Mutating a nanobody against a bacterial cupin protein

The surface this nanobody covered in the models was a patch of aromatic-rich strands and neighbouring loops on a bacterial cupin domain-containing protein. All structures and outcomes here were computed, not measured, and real binding may differ.

Target sequence: MSTMTAKIEEIRRRWAAQGFSCELWVDPPGARWENFVHATDELVHVLEGEMEFEVEGVCHRLGPGDEILIPAGAVHSARNVGPTTARWLYGYKRS

Starting nanobody: QVQLQESGGGLVQAGGSLRLSCAASGSIFSIVVMGWYRQAPGKQRELVAHSSSNGRTFYADSVKGRFTISRDNAKNTVYLQMNSLKPEDTAVYYCNAKLDSGPHSNEQYWGQGTQVTVSS

Predicted structure:
């Protein structure tokens, strides 16, 4: 099992224990996802690369190992601000 | 397939107040956030305030303490109480509704806008 695969499964188990889903997302340099909103809480964990998450006008710069919660109803944007491919996990609170 | 209808704009002297309303109709059950943007001539449209269905609010720094957003979820209507108005607040104010986003897309709707003019 690769180190990356083992890390993803550890996070997936931790998020599942808190009631969250867990999916991998991969962004090339310059990728942007602007002005999203969800009805549920969202967890985000950066595995590789450098991401910026703007949540309600506040920018959060996340590198490998960094994790944030985006509250339900909070408008947010996600941007790969690094020079390389970013890999990160997102999960939504199960109802 | 959400329709947004604004009202309440007009002309007011500096220091005055206005209250904007925006009613949503159509496929309203997926709306998570409603709010207001504004656009002055020659400027980009900017966020003023948001209100989510769960009670979260957000204000641009330029309006904090002067504007209050509120929401009547039963009527799917959002209100913007604008106090202590300044000439800099002069703009067309647009209602916006954001639906629950998918992993690959976000869906939003705009009203036609209502003019607010603040004279000195």
């Amino acid at each position: 099992m690769s180190t990356m695969t083992a890390k993803i499964e550890e996070i997936r188990r931790r998020w599942a224990a808190q009631g969250f889903s867990c999916e991998l997302w991969v962004d090339p340099p310059g990728a942007r996802w602007e002005n999203f909103v969800h009805a549920t809480d969202e967890l985000v964990h950066v595995l590789e690369g450098e991401m910026e998450f703007e949540v309600e006008g506040v920018c959060h710069r996340l590198g490998p190992g960094d994790e944030i919660l985006i509250p339900a109803g909070a408008v947010h944007s996600a941007r790969n601000v690094g020079p390389t491919t970013a890999r990160w996990l997102y999960g939504y609170k199960r109802s | 397939q959400v329709q947004l209808q604004e009202s309440g704009g007009g002309l007011v002297q500096a220091g005055g107040s206005l209250r904007l309303s925006c009613a949503a109709s159509g496929s309203i059950f997926s709306i998570v956030v409603m709010g207001w943007y504004r656009q002055a001539p020659g400027k980009q449209r900017e966020l003023v305030a948001h209100s989510s269905s769960n009670g979260r609010t957000f204000y641009a720094d330029s309006v904090k303490g002067r504007f209050t957003i509120s929401r009547d979820n039963a009527k799917n209507t959002v209100y913007l109480q604008m106090n202590s108005l300044k000439p800099e607040d002069t703009a067309v104010y647009y209602c916006n509704a954001k639906l629950d986003s998918g992993p690959h897309s976000n869906e939003q709707y705009w009203g036609q806008g209502t003019q607010v003019t603040v004279s000195s």

Numbering runs sequentially along each chain, with no antibody scheme. All mutations were in the nanobody, and each mutant was made from and compared with the template, meaning the best design up to that point.

P103Y replaced a CDR3 proline that rested against the target's Y90. The mutant came out behind in the prediction. The tyrosine reached target residues W33, F36, E42, H76, W88 and Y90, hydrogen bonding to E42 and H76, while the nanobody's S101 lost contact with the target's F36. Extra contacts were not enough, perhaps because proline's rigid ring helped shape the loop.

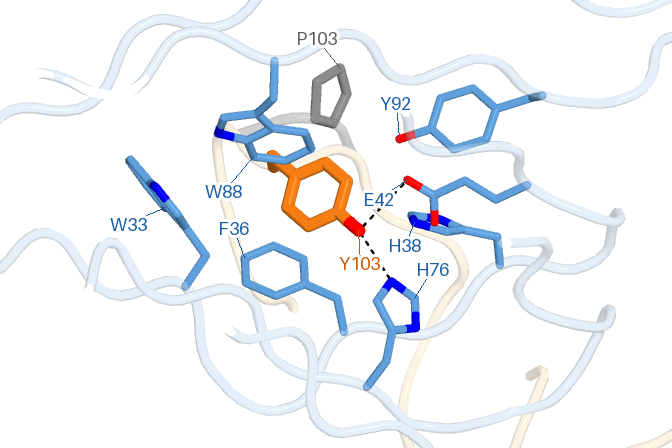
P103Y near target residues W33, F36, E42, H76 and W88, with the old side chain gray, the new one orange and the target blue. These views use one predicted model apiece and draw its polar contacts as dashes; only those that persist from model to model count as bonds in the text.

N54D altered a CDR2 asparagine that hydrogen bonded to the backbone of the target's A72. Computed binding went down. The aspartate only grazed A72, and the bond was gone. Asparagine can donate a hydrogen bond to a backbone carbonyl and aspartate normally cannot, which probably explains the loss.

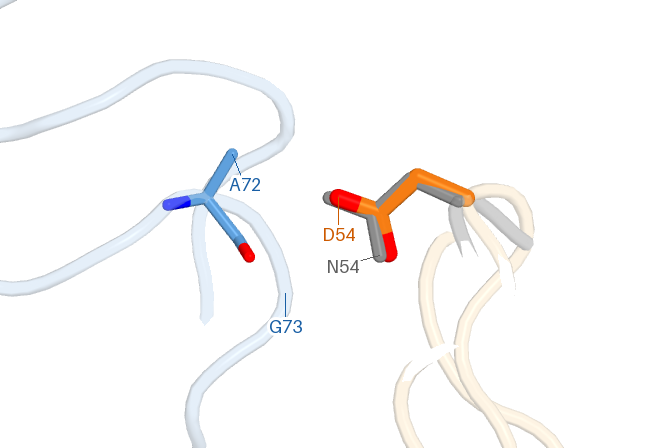
N54D beside target residues A72 and G73.

R56W changed a CDR2 arginine that lay against the target's E56, P71 and A74 and formed a salt bridge with E56. This was predicted to be deleterious. Tryptophan kept all three neighbours, added the target's G73 and hydrogen bonded to the backbone of A72, and the nanobody's H50 picked up a bond to E56. Apparently none of that made up for the salt bridge.

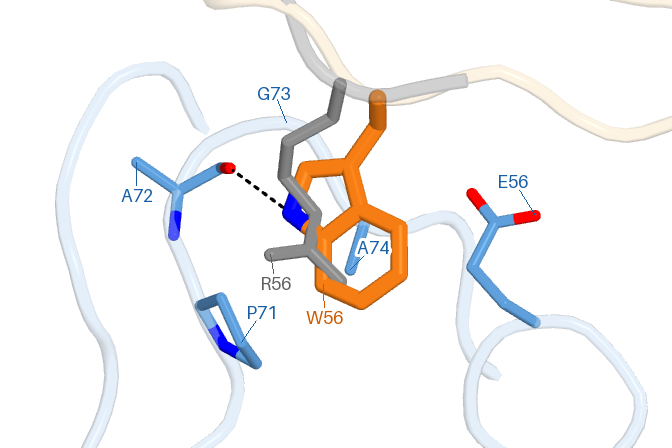
R56W with target residues E56 and P71 through A74.

L99M swapped a CDR3 leucine that only brushed the target's V37. It was predicted to be neutral. Methionine stayed just as peripheral, as might be expected for a similarly sized hydrophobic residue at the edge of the interface.

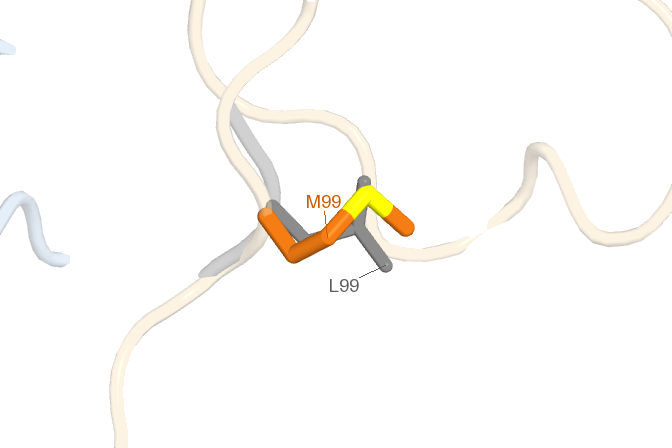
L99M, with no target residue near enough to be drawn.

S52G removed the side chain of a CDR2 serine nestled against the target's G73. Predicted affinity decreased. Glycine made no lasting contact with the target, so even serine's small side chain seemed to fill useful space.

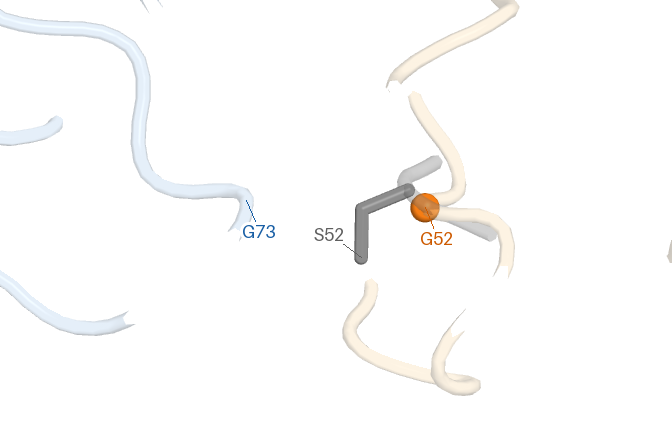
S52G next to the target's G73.

V33H put histidine in place of a CDR1 valine that touched the target's V75. The mutant fell far behind in the prediction, and the model could no longer place the nanobody with confidence. That left no contacts to interpret, but a larger, polar ring plausibly fitted badly where two valines had met.

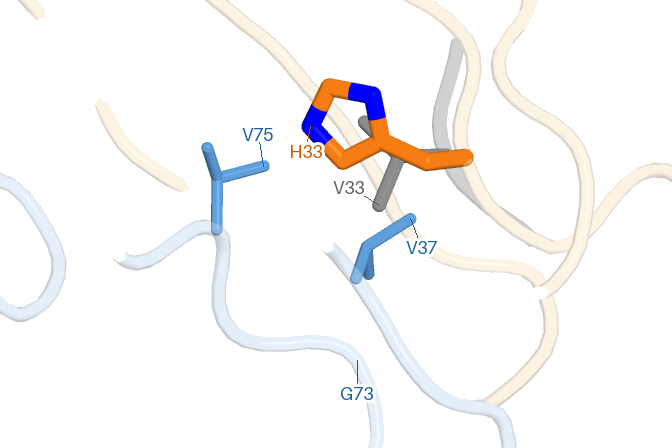
V33H with target residues V37, G73 and V75.

R56K exchanged the arginine that bridged to the target's E56 for the other strongly basic residue. Computed binding dropped. Lysine held no consistent target contact, although the nanobody's H50 again bonded to E56. Positive charge alone was evidently insufficient. Arginine's longer reach and flat guanidinium group may have let it pair with the glutamate while also lying against the target's P71 and A74.

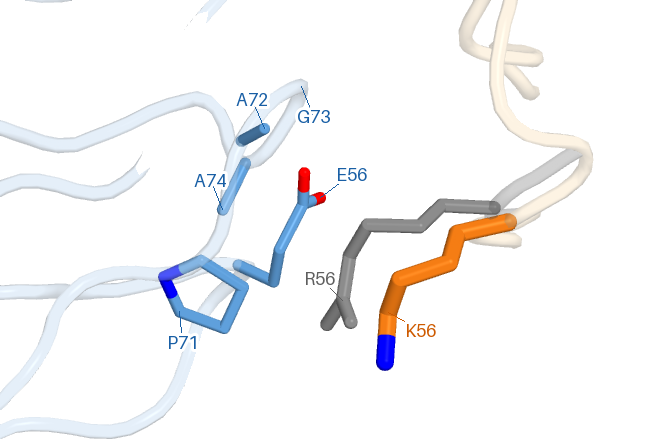
R56K facing target residues E56, P71 and A74.

H50M replaced a CDR2 histidine that leaned on the target's V75. The mutation was predicted to be tolerated, with no clear gain or loss. Methionine touched the same valine, suggesting that this contact did not require histidine's ring.

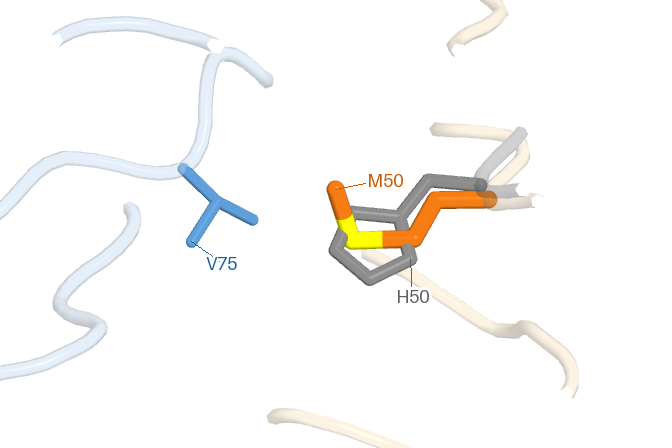
H50M beside the target's V75.

R56T put a short polar residue where arginine had spanned the target's E56, P71 and A74. Predicted affinity fell. Threonine had no stable contact with the target, and a bond from the nanobody's H50 to E56 once more failed to compensate. All three substitutes for arginine had lost the salt bridge, making it the likeliest common cause.

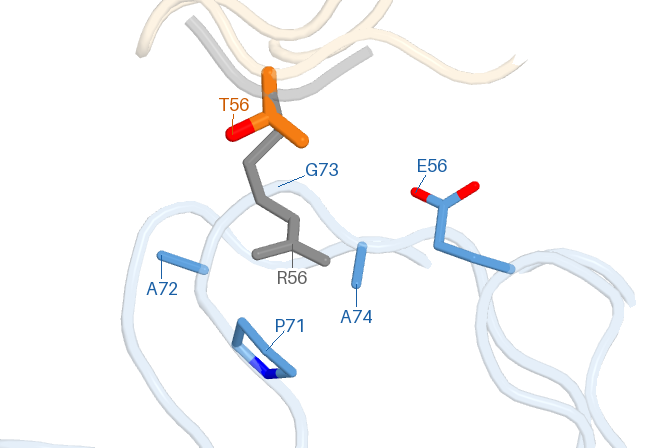
R56T with target residues E56, P71 and A74.

S52R introduced a long, charged side chain at the serine next to the target's G73. It was predicted to be severely damaging, and no reliable binding arrangement emerged. With the nanobody so close to the target's loop, there was probably no room for arginine.

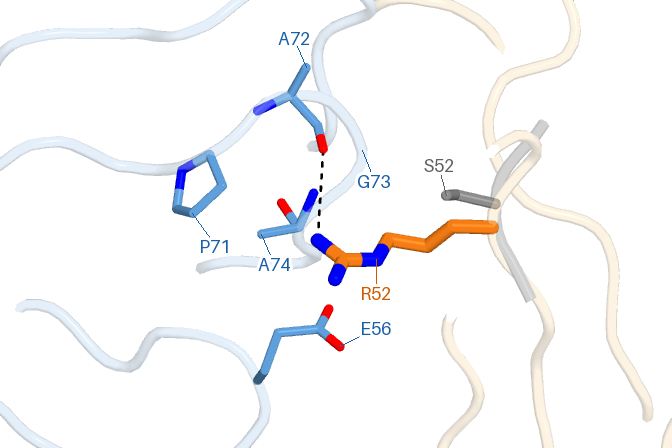
S52R among target residues E56 and P71 through A74.

S105G changed a CDR3 serine that made only glancing contact with the target's F36. This mutant came out behind in the prediction. Glycine was equally marginal to F36, so the contacts did not explain the result. Greater backbone freedom may have loosened the loop.

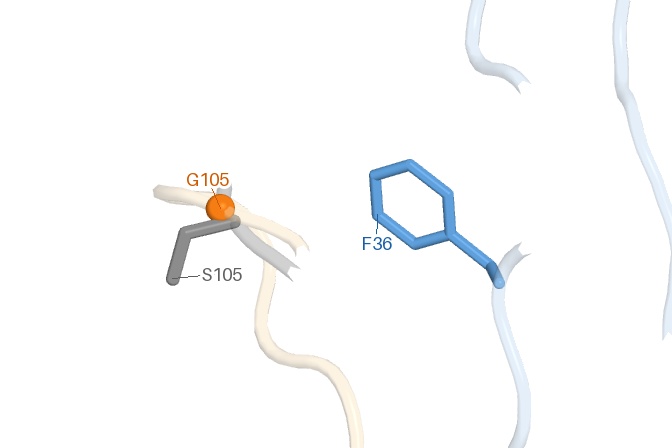
S105G near the target's F36.

S105T added a methyl group to that same serine on the fringe of the target's F36. Computed binding was essentially unchanged. Threonine also just skimmed the ring. Together with the glycine result, this suggested that a side chain here mattered more for loop shape than for touching the target.

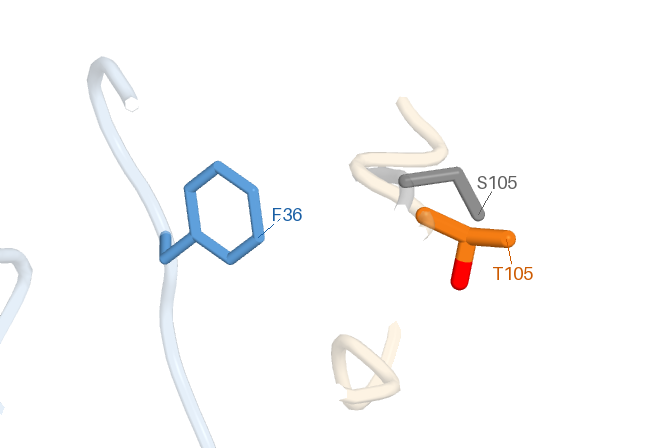
S105T near the target's F36.

V32L enlarged a CDR1 valine that sat against the target's V37 and A39. Computed binding went down sharply, and the model found no trustworthy placement for the nanobody. Leucine's extra length may have been hard to accommodate in this template, but there were no dependable contacts to test that idea.

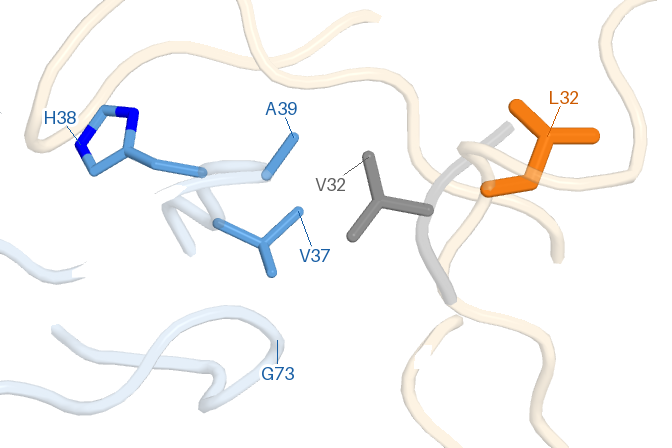
V32L laid onto the template's pose, with target residues V37, H38, A39 and G73.

N106G removed a CDR3 asparagine that hydrogen bonded to the backbone of the target's E34 and N35 and touched F36. The change was predicted to be deleterious. Glycine hardly reached those residues, and the nanobody's S101 lost its hydrogen bonds to the target's V37 and its contact with F36. New contacts elsewhere, including a bond from the nanobody's D100 to the target's H38, did not offset this. The asparagine probably anchored a whole stretch of CDR3.

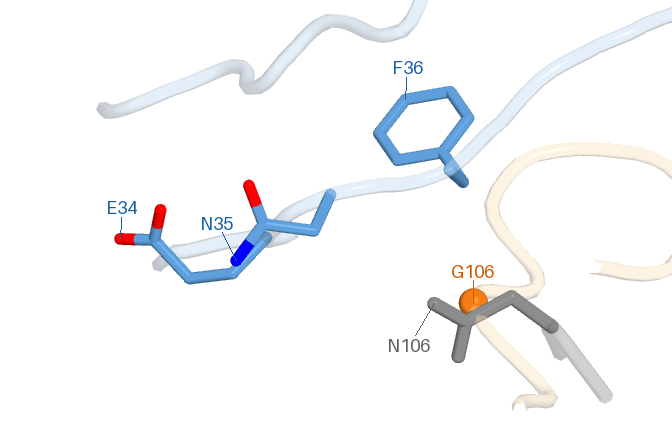
N106G alongside target residues E34, N35 and F36.

H104A trimmed a CDR3 histidine that rested on the target's W25. It was predicted to be beneficial, and this mutant became the template. Alanine made only light contact with the target's W25, W33 and F36. The nanobody's V33 gained a contact with the target's V37, but that had also appeared in several losing mutants, so it was a poor explanation. Possibly the bulky, polar histidine had been awkward among the aromatic rings, and a methyl group let the loop settle.

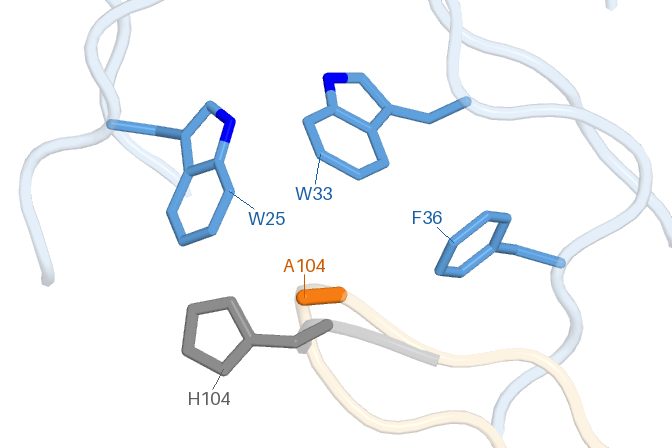
H104A with the target's W25, W33 and F36.

H50Y, made on the H104A template, replaced the histidine touching the target's V75 with a larger aromatic residue. Predicted affinity increased, and the template now carried both mutations. Tyrosine contacted the target's V75 and E56, hydrogen bonding to E56 and to the backbone of V75. The nanobody's S52 also gained a bond to the backbone of the target's G73. Methionine had merely preserved the V75 contact, whereas tyrosine's ring likely supplied that packing while carrying a hydroxyl to polar partners.

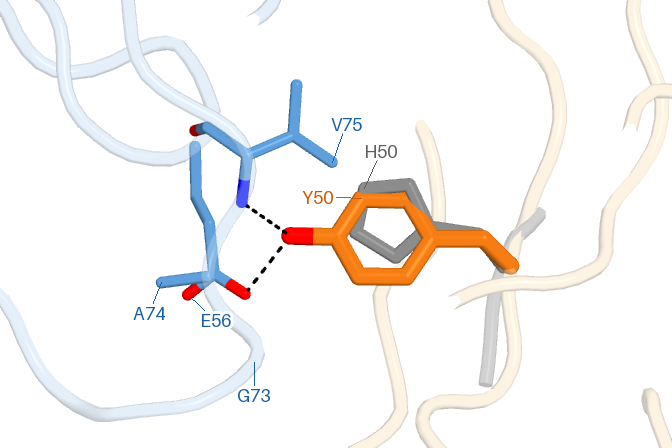
H50Y with target residues E56, G73, A74 and V75.

S52Y replaced the serine that now both touched the target's G73 and bonded to its backbone. The mutation was predicted to be highly damaging, leaving the nanobody's position uncertain. With glycine apparently too small and both arginine and tyrosine too large, this looked like a tight space suited to serine.

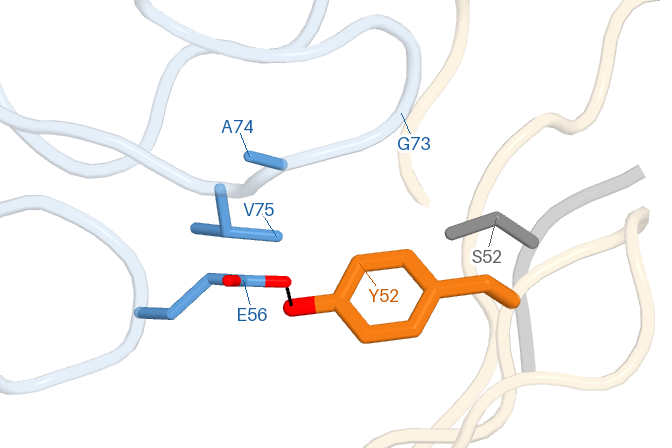
S52Y among target residues E56, G73, A74 and V75.

V32L was tried again, now on the H104A+H50Y template, at the valine touching the target's V37 and A39. This time it was predicted to be neutral, and it was not kept. Leucine retained both contacts and added the target's H38. The improved interface may have absorbed a change that had unsettled the starting design, a reminder that a mutation's effect can depend on its background.

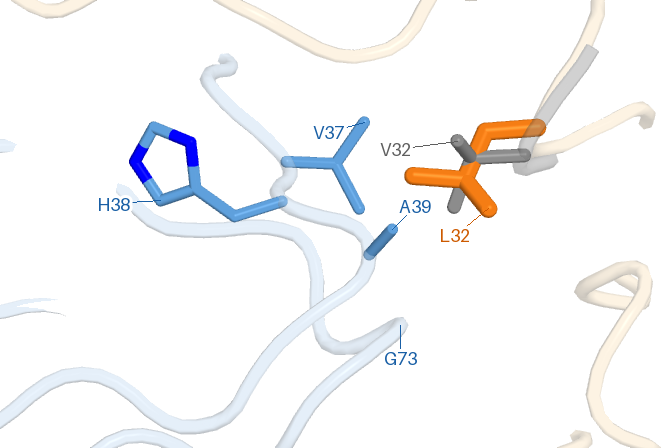
V32L on the H104A+H50Y template, with target residues V37, H38, A39 and G73.

The best design overall was H104A+H50Y. It came out far ahead of the starting nanobody in the prediction, although confidence in its modelled interface was only moderate.

Its sequence: QVQLQESGGGLVQAGGSLRLSCAASGSIFSIVVMGWYRQAPGKQRELVAYSSSNGRTFYADSVKGRFTISRDNAKNTVYLQMNSLKPEDTAVYYCNAKLDSGPASNEQYWGQGTQVTVSS

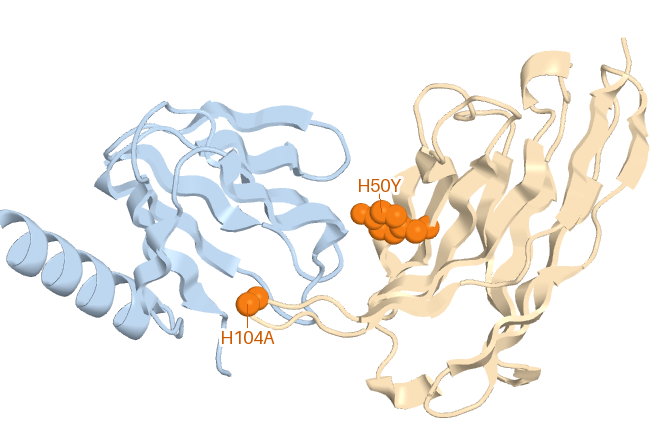
The whole final complex, with the target pale blue, the nanobody pale orange and the side chains of A104 and Y50 as orange spheres.

Around the target's E56 and its loop from P71 to V75, the predictions favored a precise set of CDR2 side chains: tyrosine at 50 for packing and hydrogen bonds, a small serine at 52, an asparagine donor at 54 and arginine at 56 for the salt bridge. Compact valines at nanobody positions 32 and 33 suited the target's V37, A39 and V75, with leucine at 32 tolerated only in the improved template.

In CDR3, the predictions favored keeping N106, which joined the unmutated D100 and S101 in hydrogen bonding along the target's backbone between E34 and A39. Facing the target's W25, W33 and Y90, they preferred the nanobody's compact P103 and A104 to the larger rings tested. Nanobody positions 99 and 105 accepted conservative swaps. What they disfavored most was bulk at nanobody position 52 and histidine at 33, followed by losing R56, placing an acid at 54, or putting glycine at 52, 105 or 106.